# Side-chain swaps in a nanobody against nickel insertion protein

The target was the nickel insertion protein of *Lactiplantibacillus plantarum*, possibly a single domain of it.

Target sequence: KLTVLGNVNDKDLLTKLILQETTTIGVRYQTWQRTIMQRHFLTVATPYGNVQVKVATYQDIEKKMPEYADCAQRAQQFHIPFRMVYQAALVAVSKKY

Starting nanobody, numbered sequentially along the chain: QVQLVESGGGLVQAGGSLRLSCAASGSISDMDFLGWYRQAPGKQRELVAVIYPGGITNYADSVEGRSTISSDNAKNTVYLQLSSLKPEDTAVYYCNAFRVIRTPNGLGLQYWGQGTQVTVSS

The predicted pose of the binder on its target:
Amino acid sequence: KLTVLGNVNDKDLLTKLILQETTTIGVRYQTWQRTIMQRHFLTVATPYGNVQVKVATYQDIEKKMPEYADCAQRAQQFHIPFRMVYQAALVAVSKKY
Amino acid sequence: QVQLVESGGGLVQAGGSLRLSCAASGSISDMDFLGWYRQAPGKQRELVAVIYPGGITNYADSVEGRSTISSDNAKNTVYLQLSSLKPEDTAVYYCNAFRVIRTPNGLGLQYWGQGTQVTVSS
Repeated sequence: KLTVLGNVNDKDLLTKLILQETTTIGVRYQTWQRTIMQRHFLTVATPYGNVQVKVATYQDIEKKMPEYADCAQRAQQFHIPFRMVYQAALVAVSKKY
Repeated sequence: QVQLVESGGGLVQAGGSLRLSCAASGSISDMDFLGWYRQAPGKQRELVAVIYPGGITNYADSVEGRSTISSDNAKNTVYLQLSSLKPEDTAVYYCNAFRVIRTPNGLGLQYWGQGTQVTVSS
């Protein structure tokens, strides 16, 4: 069973690709509604340099996610485990002023 | 302006223990990260231990299980307890403090001490 999730505007394109690239002669489809969190970025200072943190919100729910690429770069530059940079960024973004 | 002064270094036999102290001229409660680094001759300075806000600590693999970092805000002092010392722990140990000034646009201030020598003999 092959299932493809895509944008509604891409239905015809994805249908053509599935028919071209598989042995099927039919494609079943549905349209789904979704709720998505609002997102913005903050730059936080850590002892290992600046790290971007994605902040996602919906009503009273908030998620703070340091960007992997930034954390990996800082970890490599400072020869420390990725987890230390990630944790430093989480702490910095949560600082109360 | 914060000044950091380390003390407690010296000569110790392998297997021994030392407690390093770092006295700050300003309040360490204003610092977001407090840490210790070390530098052996001919090597790059490396992280030893760090305290994050909330008292969370992290240690370099080379000293995990043999070191404890702590702080005393009333005394404006950061400590590093080293135990089961090995000759490879020989280095100048530096106190470090870091303050996050502004989160949007990432601004911070970093302070270093002058260092204290630890020498571990076999």

All structures and effects on binding were computed, and none was measured.

## Step 1: P104D

The binder's Pro104, in CDR3, only grazed target Thr43. Swapping it for aspartate left predicted binding essentially unchanged, so the starting design remained the baseline. Asp104 made the same marginal contact, while binder Thr103 lost its hold on target Leu42 and a hydrogen bond to Tyr97.

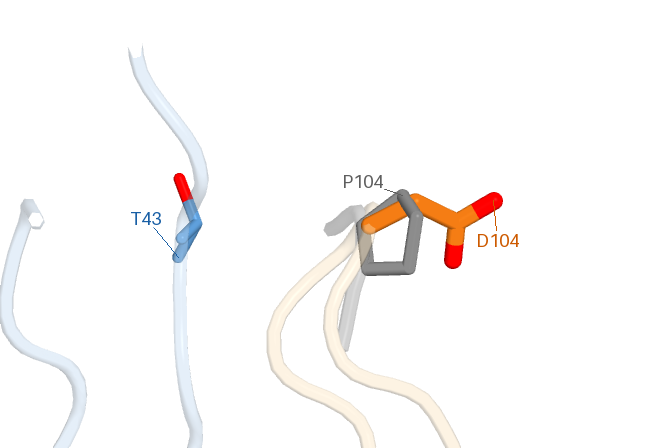
P104D beside target Thr43, with the old side chain gray, the new one orange and target residues blue. These views use one predicted model apiece and draw its polar contacts as dashes; the text counts only contacts that most of the models share.

## Step 2: Y52H, R102E, T103V

In CDR2, binder Tyr52 hydrogen-bonded to the backbone of target Met84 and lay against Gln87, Ala88 and Val91. In CDR3, Arg102 brushed target Tyr97, while Thr103 touched Leu42 and hydrogen-bonded to Tyr97. Together the swaps were predicted to strengthen binding, and they entered the baseline.

His52 hydrogen-bonded to target Tyr48 and Gln87, and binder Leu47 and Val50 also reached Tyr48. Val103 added nonpolar contact with target Val93, while Glu102 remained peripheral. Engaging Tyr48 may have helped, but no swap could be credited alone.

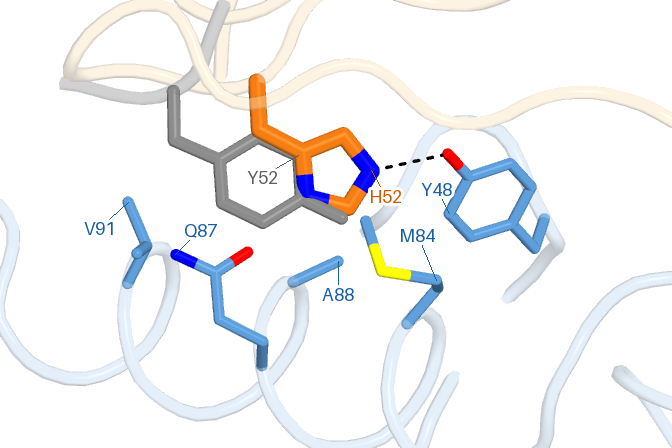
Y52H among target Tyr48, Met84, Gln87, Ala88 and Val91.

## Step 3: N58M, E102H, N105L

Binder Asn58, in CDR2, hydrogen-bonded to target Tyr48 and rested on Ile80 and Met84. Glu102 and Asn105 in CDR3 skimmed target Thr43, with Glu102 also near Tyr97. The combination was predicted to weaken binding and was dropped.

Met58 retained only Met84, and His102 and Leu105 stayed marginal. Binder Val50 left target Tyr48, and Asp61 in the binder framework lost a backbone bond to target His79. Losing these contacts may have outweighed new packing nearby.

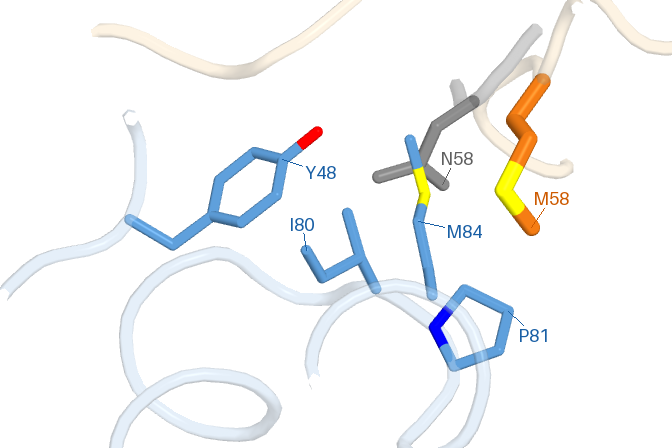
N58M near target Tyr48, Ile80, Pro81 and Met84.

## Step 4: F98D

The ring of binder Phe98, in CDR3, lay across target Ala45, Thr46 and Pro47. Aspartate was predicted to weaken binding sharply and was not kept. No reliable complex emerged, probably because a small charged group could not replace an aromatic ring on this largely nonpolar patch.

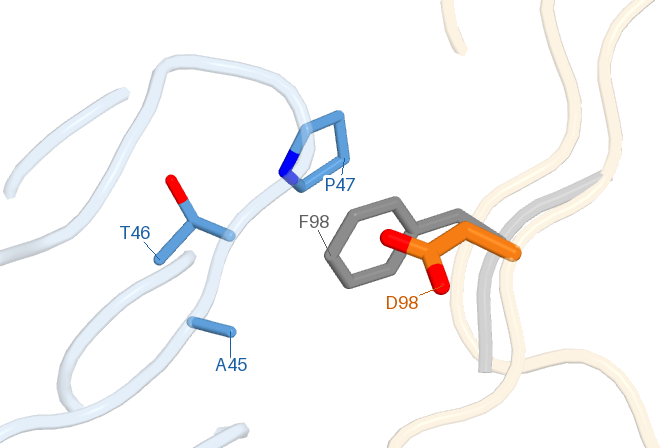
F98D laid onto the baseline pose, with target Ala45, Thr46 and Pro47.

## Step 5: P104D

In the current baseline, binder Pro104 lightly touched target Leu42 and Thr43. This time aspartate was predicted to strengthen binding, and it was carried forward. Asp104 settled against Leu42 and hydrogen-bonded to the Thr43 backbone. The swaps from step 2 may have positioned the loop for contacts that were out of reach in step 1.

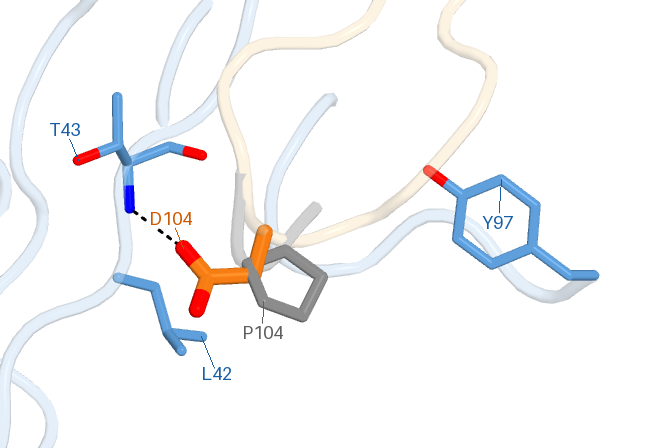
P104D with target Leu42, Thr43 and Tyr97.

## Step 6: F98Y, E102W, V103I

Binder Phe98 covered target Ala45 through Pro47, Glu102 grazed Tyr97, and Val103 contacted Val93 and Tyr97, bonding to the latter through its backbone. Predicted binding weakened, and the baseline stood.

Tyr98 added a hydrogen bond to the target Thr46 backbone, and Trp102 spread across target Leu42, Val44, Val93, Lys95 and Lys96. However, Ile103 had no stable contact, and binder Asp104 came off Leu42. The bulky tryptophan may have displaced its neighbors, although it was not tested alone.

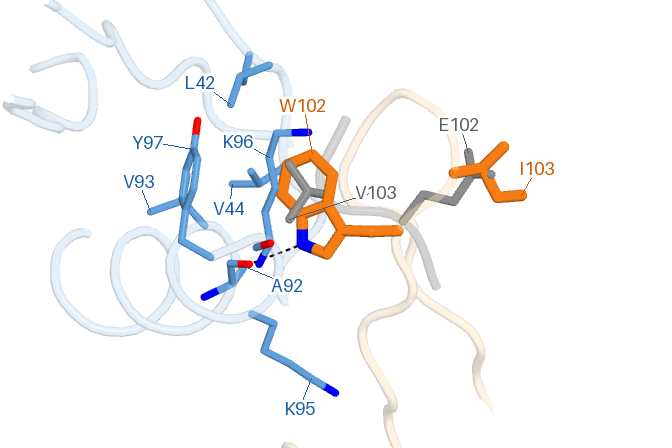
E102W and V103I near target Leu42, Val44, Val93, Lys95 and Tyr97.

## Step 7: T57G, V100D, G106L

Binder Thr57, in CDR2, just reached target Met84. In CDR3, the backbones of Val100 and Gly106 hydrogen-bonded to target Lys95 and Thr43, respectively. These swaps were predicted to weaken binding greatly and were discarded. The model could not place the binder with confidence. Charge at position 100 or bulk at 106 might have disturbed the loop.

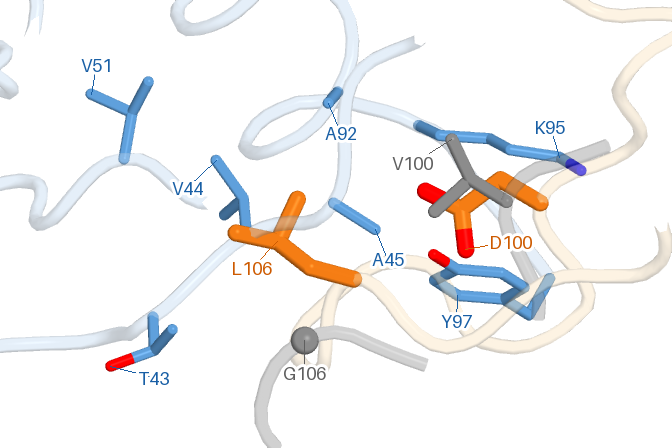
G106L and V100D laid onto the baseline pose, near target Thr43, Val44, Ala45 and Lys95.

## Step 8: G106A

Binder Gly106 made a backbone-to-backbone hydrogen bond with Thr43, on a target strand. Alanine was predicted to weaken binding, so glycine stayed. Ala106 preserved the bond and added packing against Thr43, so the contacts did not explain the loss. The loop may need a backbone shape that glycine adopts more easily.

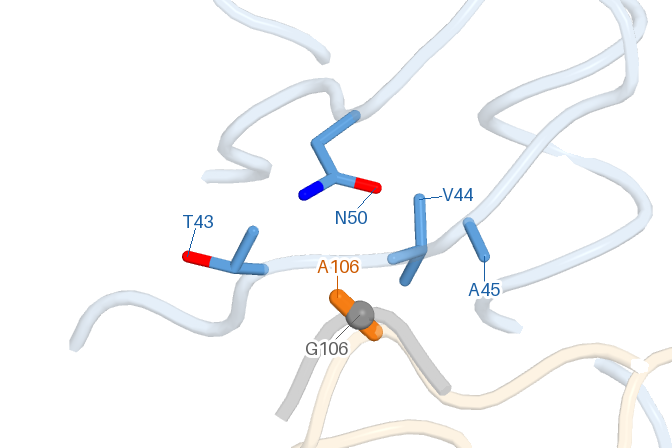
G106A beside target Thr43, Val44, Ala45 and Asn50.

## Step 9: G106F

The same binder glycine, bonded to target Thr43, was swapped for phenylalanine. Predicted binding weakened markedly, and the swap was rejected. Phe106 reached target Leu42, Val44, Ala92 and Val93 and added a backbone bond to Ala45. Binder Val103 and Asp104 lost their packing, suggesting that the ring was accommodated at the expense of the loop's existing fit.

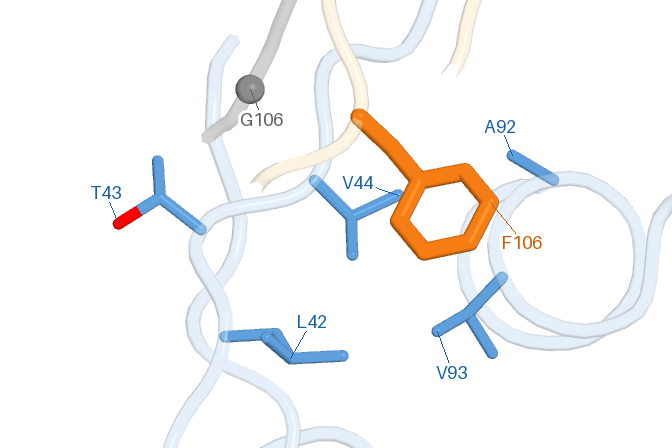
G106F with the old binder laid onto the new pose, among target Leu42, Thr43, Val44, Ala92 and Val93.

## Step 10: F33A, V100S, V103T

Binder Phe33, in CDR1, rested on target Pro47 and Ala88. Val100 bonded through its backbone to target Lys95, and Val103 lay against Val93 and Tyr97. The set was predicted to weaken binding severely and was not retained. No dependable pose was found. Each swap removed nonpolar surface, a plausible shared cause.

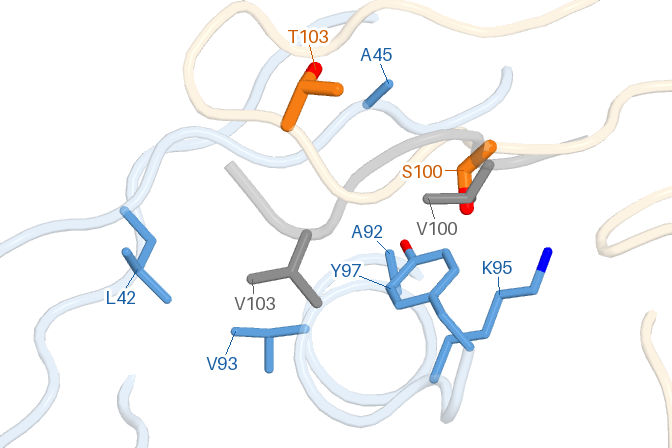
V103T and V100S laid onto the baseline pose, near target Ala92, Val93, Lys95 and Tyr97.

## Step 11: G108N

Binder Gly108, in CDR3, made glancing contact with target Ala45. With asparagine, predicted binding strengthened, and this variant became the baseline. Asn108 packed against Ala45, probably filling space that glycine had left open. Binder Asp61 also gained packing on target His79, but that had occurred in poorer variants too.

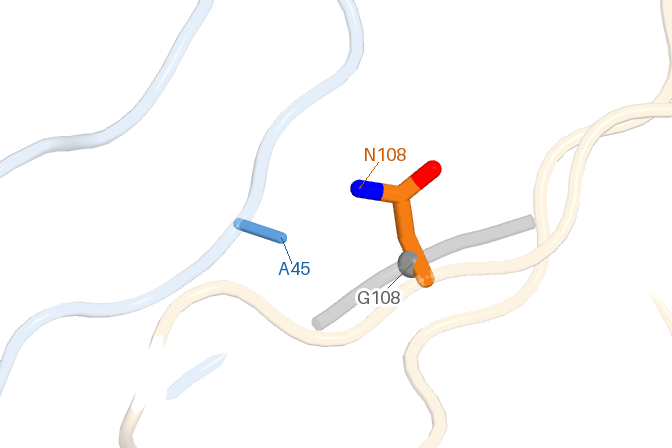
G108N beside target Ala45.

## Step 12: V100S

Binder Val100 now touched target Tyr97 as well as bonding to Lys95. Serine was predicted to weaken binding substantially, and valine was retained.

Ser100 instead hydrogen-bonded to the backbone of target Ala45 and touched Ala92. Binder Asp32 lost its packing on target Lys95, and Asp61 lost its backbone bond to His79. Such widespread changes suggested that valine's branched, nonpolar side chain helped hold the binder in position.

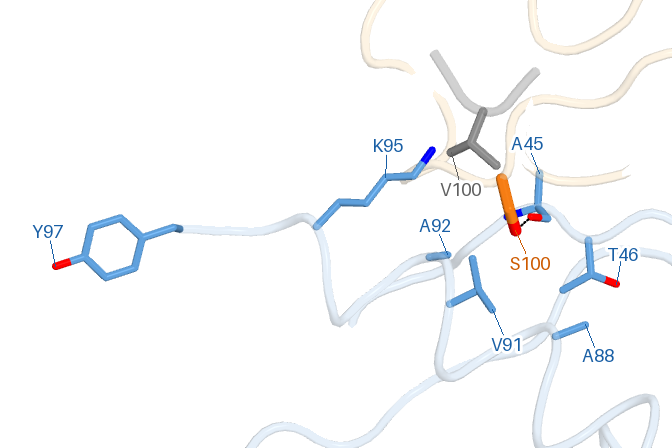
V100S with target Ala45, Ala92, Lys95 and Tyr97.

## Step 13: L109D

Binder Leu109, in CDR3, had no lasting contact with the target. Aspartate made no appreciable difference to predicted binding and was not adopted. Asp109 also stayed clear of the target, which probably explained the tolerance. The close approach of like charges on binder Arg99 and target Lys95 disappeared without evident benefit.

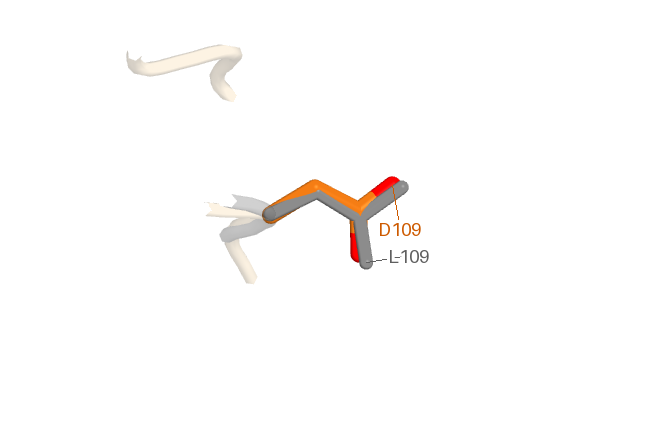
L109D, with no target residue close enough to be drawn.

## Step 14: H52W

Binder His52 hydrogen-bonded to target Tyr48 and Gln87 and packed against Tyr48, Met84 and Ala88. Tryptophan was predicted to weaken binding considerably, leaving the baseline in place. Trp52 lay along the target helix from Met84 to Val91, much as the original tyrosine had, but lacked histidine's hydrogen bonds. The smaller polar ring seemed better suited to bridging Tyr48 and Gln87.

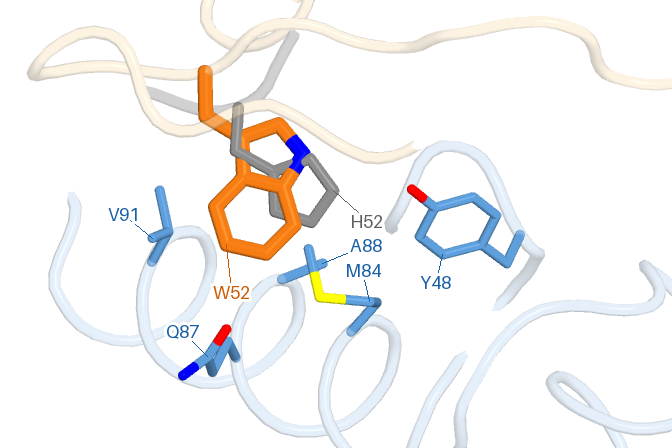
H52W among target Tyr48, Met84, Gln87, Ala88 and Val91.

## Step 15: F33R, V50I, N58Y

Binder Phe33 contacted target Pro47 and Ala88, and Val50 in CDR2 touched Tyr48. Asn58 hydrogen-bonded to that tyrosine and lay against target Ile80 and Met84. Predicted binding was far weaker after the swaps, which were set aside. The complex could not be modelled reliably. A charge against nonpolar Pro47 and Ala88, or crowding around Tyr48, could have been responsible.

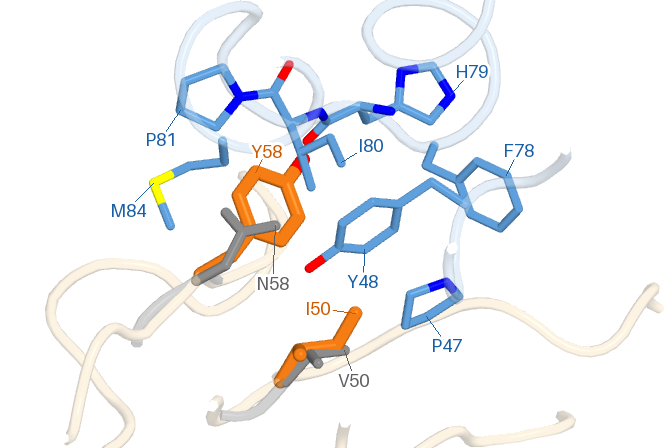
N58Y and V50I laid onto the baseline pose, near target Tyr48, Phe78, Ile80 and Met84.

## Step 16: F33I, E102G, V103T

Binder Phe33 sat on target Pro47 and Ala88. Glu102 and Val103 both made backbone hydrogen bonds to target Tyr97, and Val103 also packed against it and Val93. The swaps were predicted to weaken binding heavily and were not carried forward. No convincing pose resulted. Loss of the aromatic ring, a more flexible loop and a more polar position 103 were all possible causes.

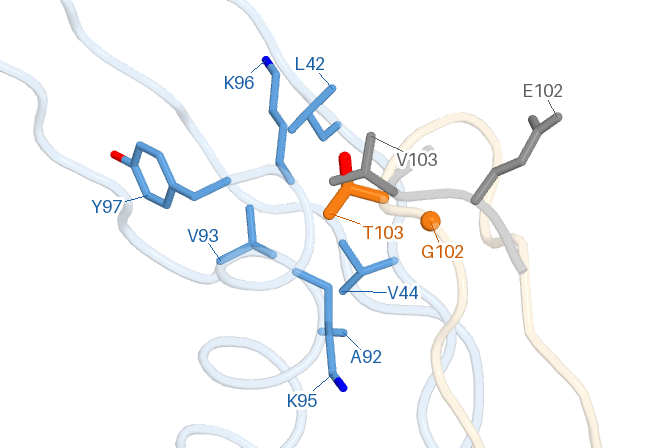
V103T and E102G near target Leu42, Val93, Lys95 and Tyr97.

## Final design

The best design was the baseline from step 11, carrying Y52H, R102E, T103V, P104D and G108N. Its interface was modelled with confidence, and it was predicted to bind far more strongly than the starting nanobody.

Final sequence: QVQLVESGGGLVQAGGSLRLSCAASGSISDMDFLGWYRQAPGKQRELVAVIHPGGITNYADSVEGRSTISSDNAKNTVYLQLSSLKPEDTAVYYCNAFRVIEVDNGLNLQYWGQGTQVTVSS

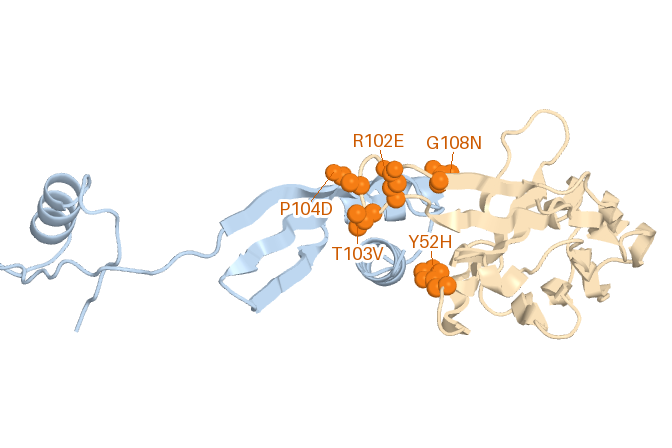
The final complex, with the target pale blue, the binder pale orange and side chains that differ from the start as orange spheres.

## What the predictions favored for this target

Around target Ala45 through Pro47, the predictions favored an aromatic ring at binder position 98 and asparagine over glycine at 108. Binder Phe33 covered target Pro47 and Ala88. Every variant replacing it fared much worse, though all carried other swaps.

Around target Tyr48 and the nearby helix, compact hydrogen-bonding side chains were preferred: binder His52 and, less certainly, Asn58, with Val50 packing alongside.

In CDR3, the favored arrangement placed the binder's nonpolar Val100 and Val103 against target Tyr97, with Asp104 and Gly106 bonded to the Thr43 backbone. The benefit of Asp104 depended on its surroundings. Binder Asp32 supplied a salt bridge to target Lys95 but was never varied.

The predictions argued against aspartate at binder position 98, serine at 100, tryptophan at 52 and even a small side chain at 106. Large rings that gained contacts while their neighbors lost them did not improve predicted binding.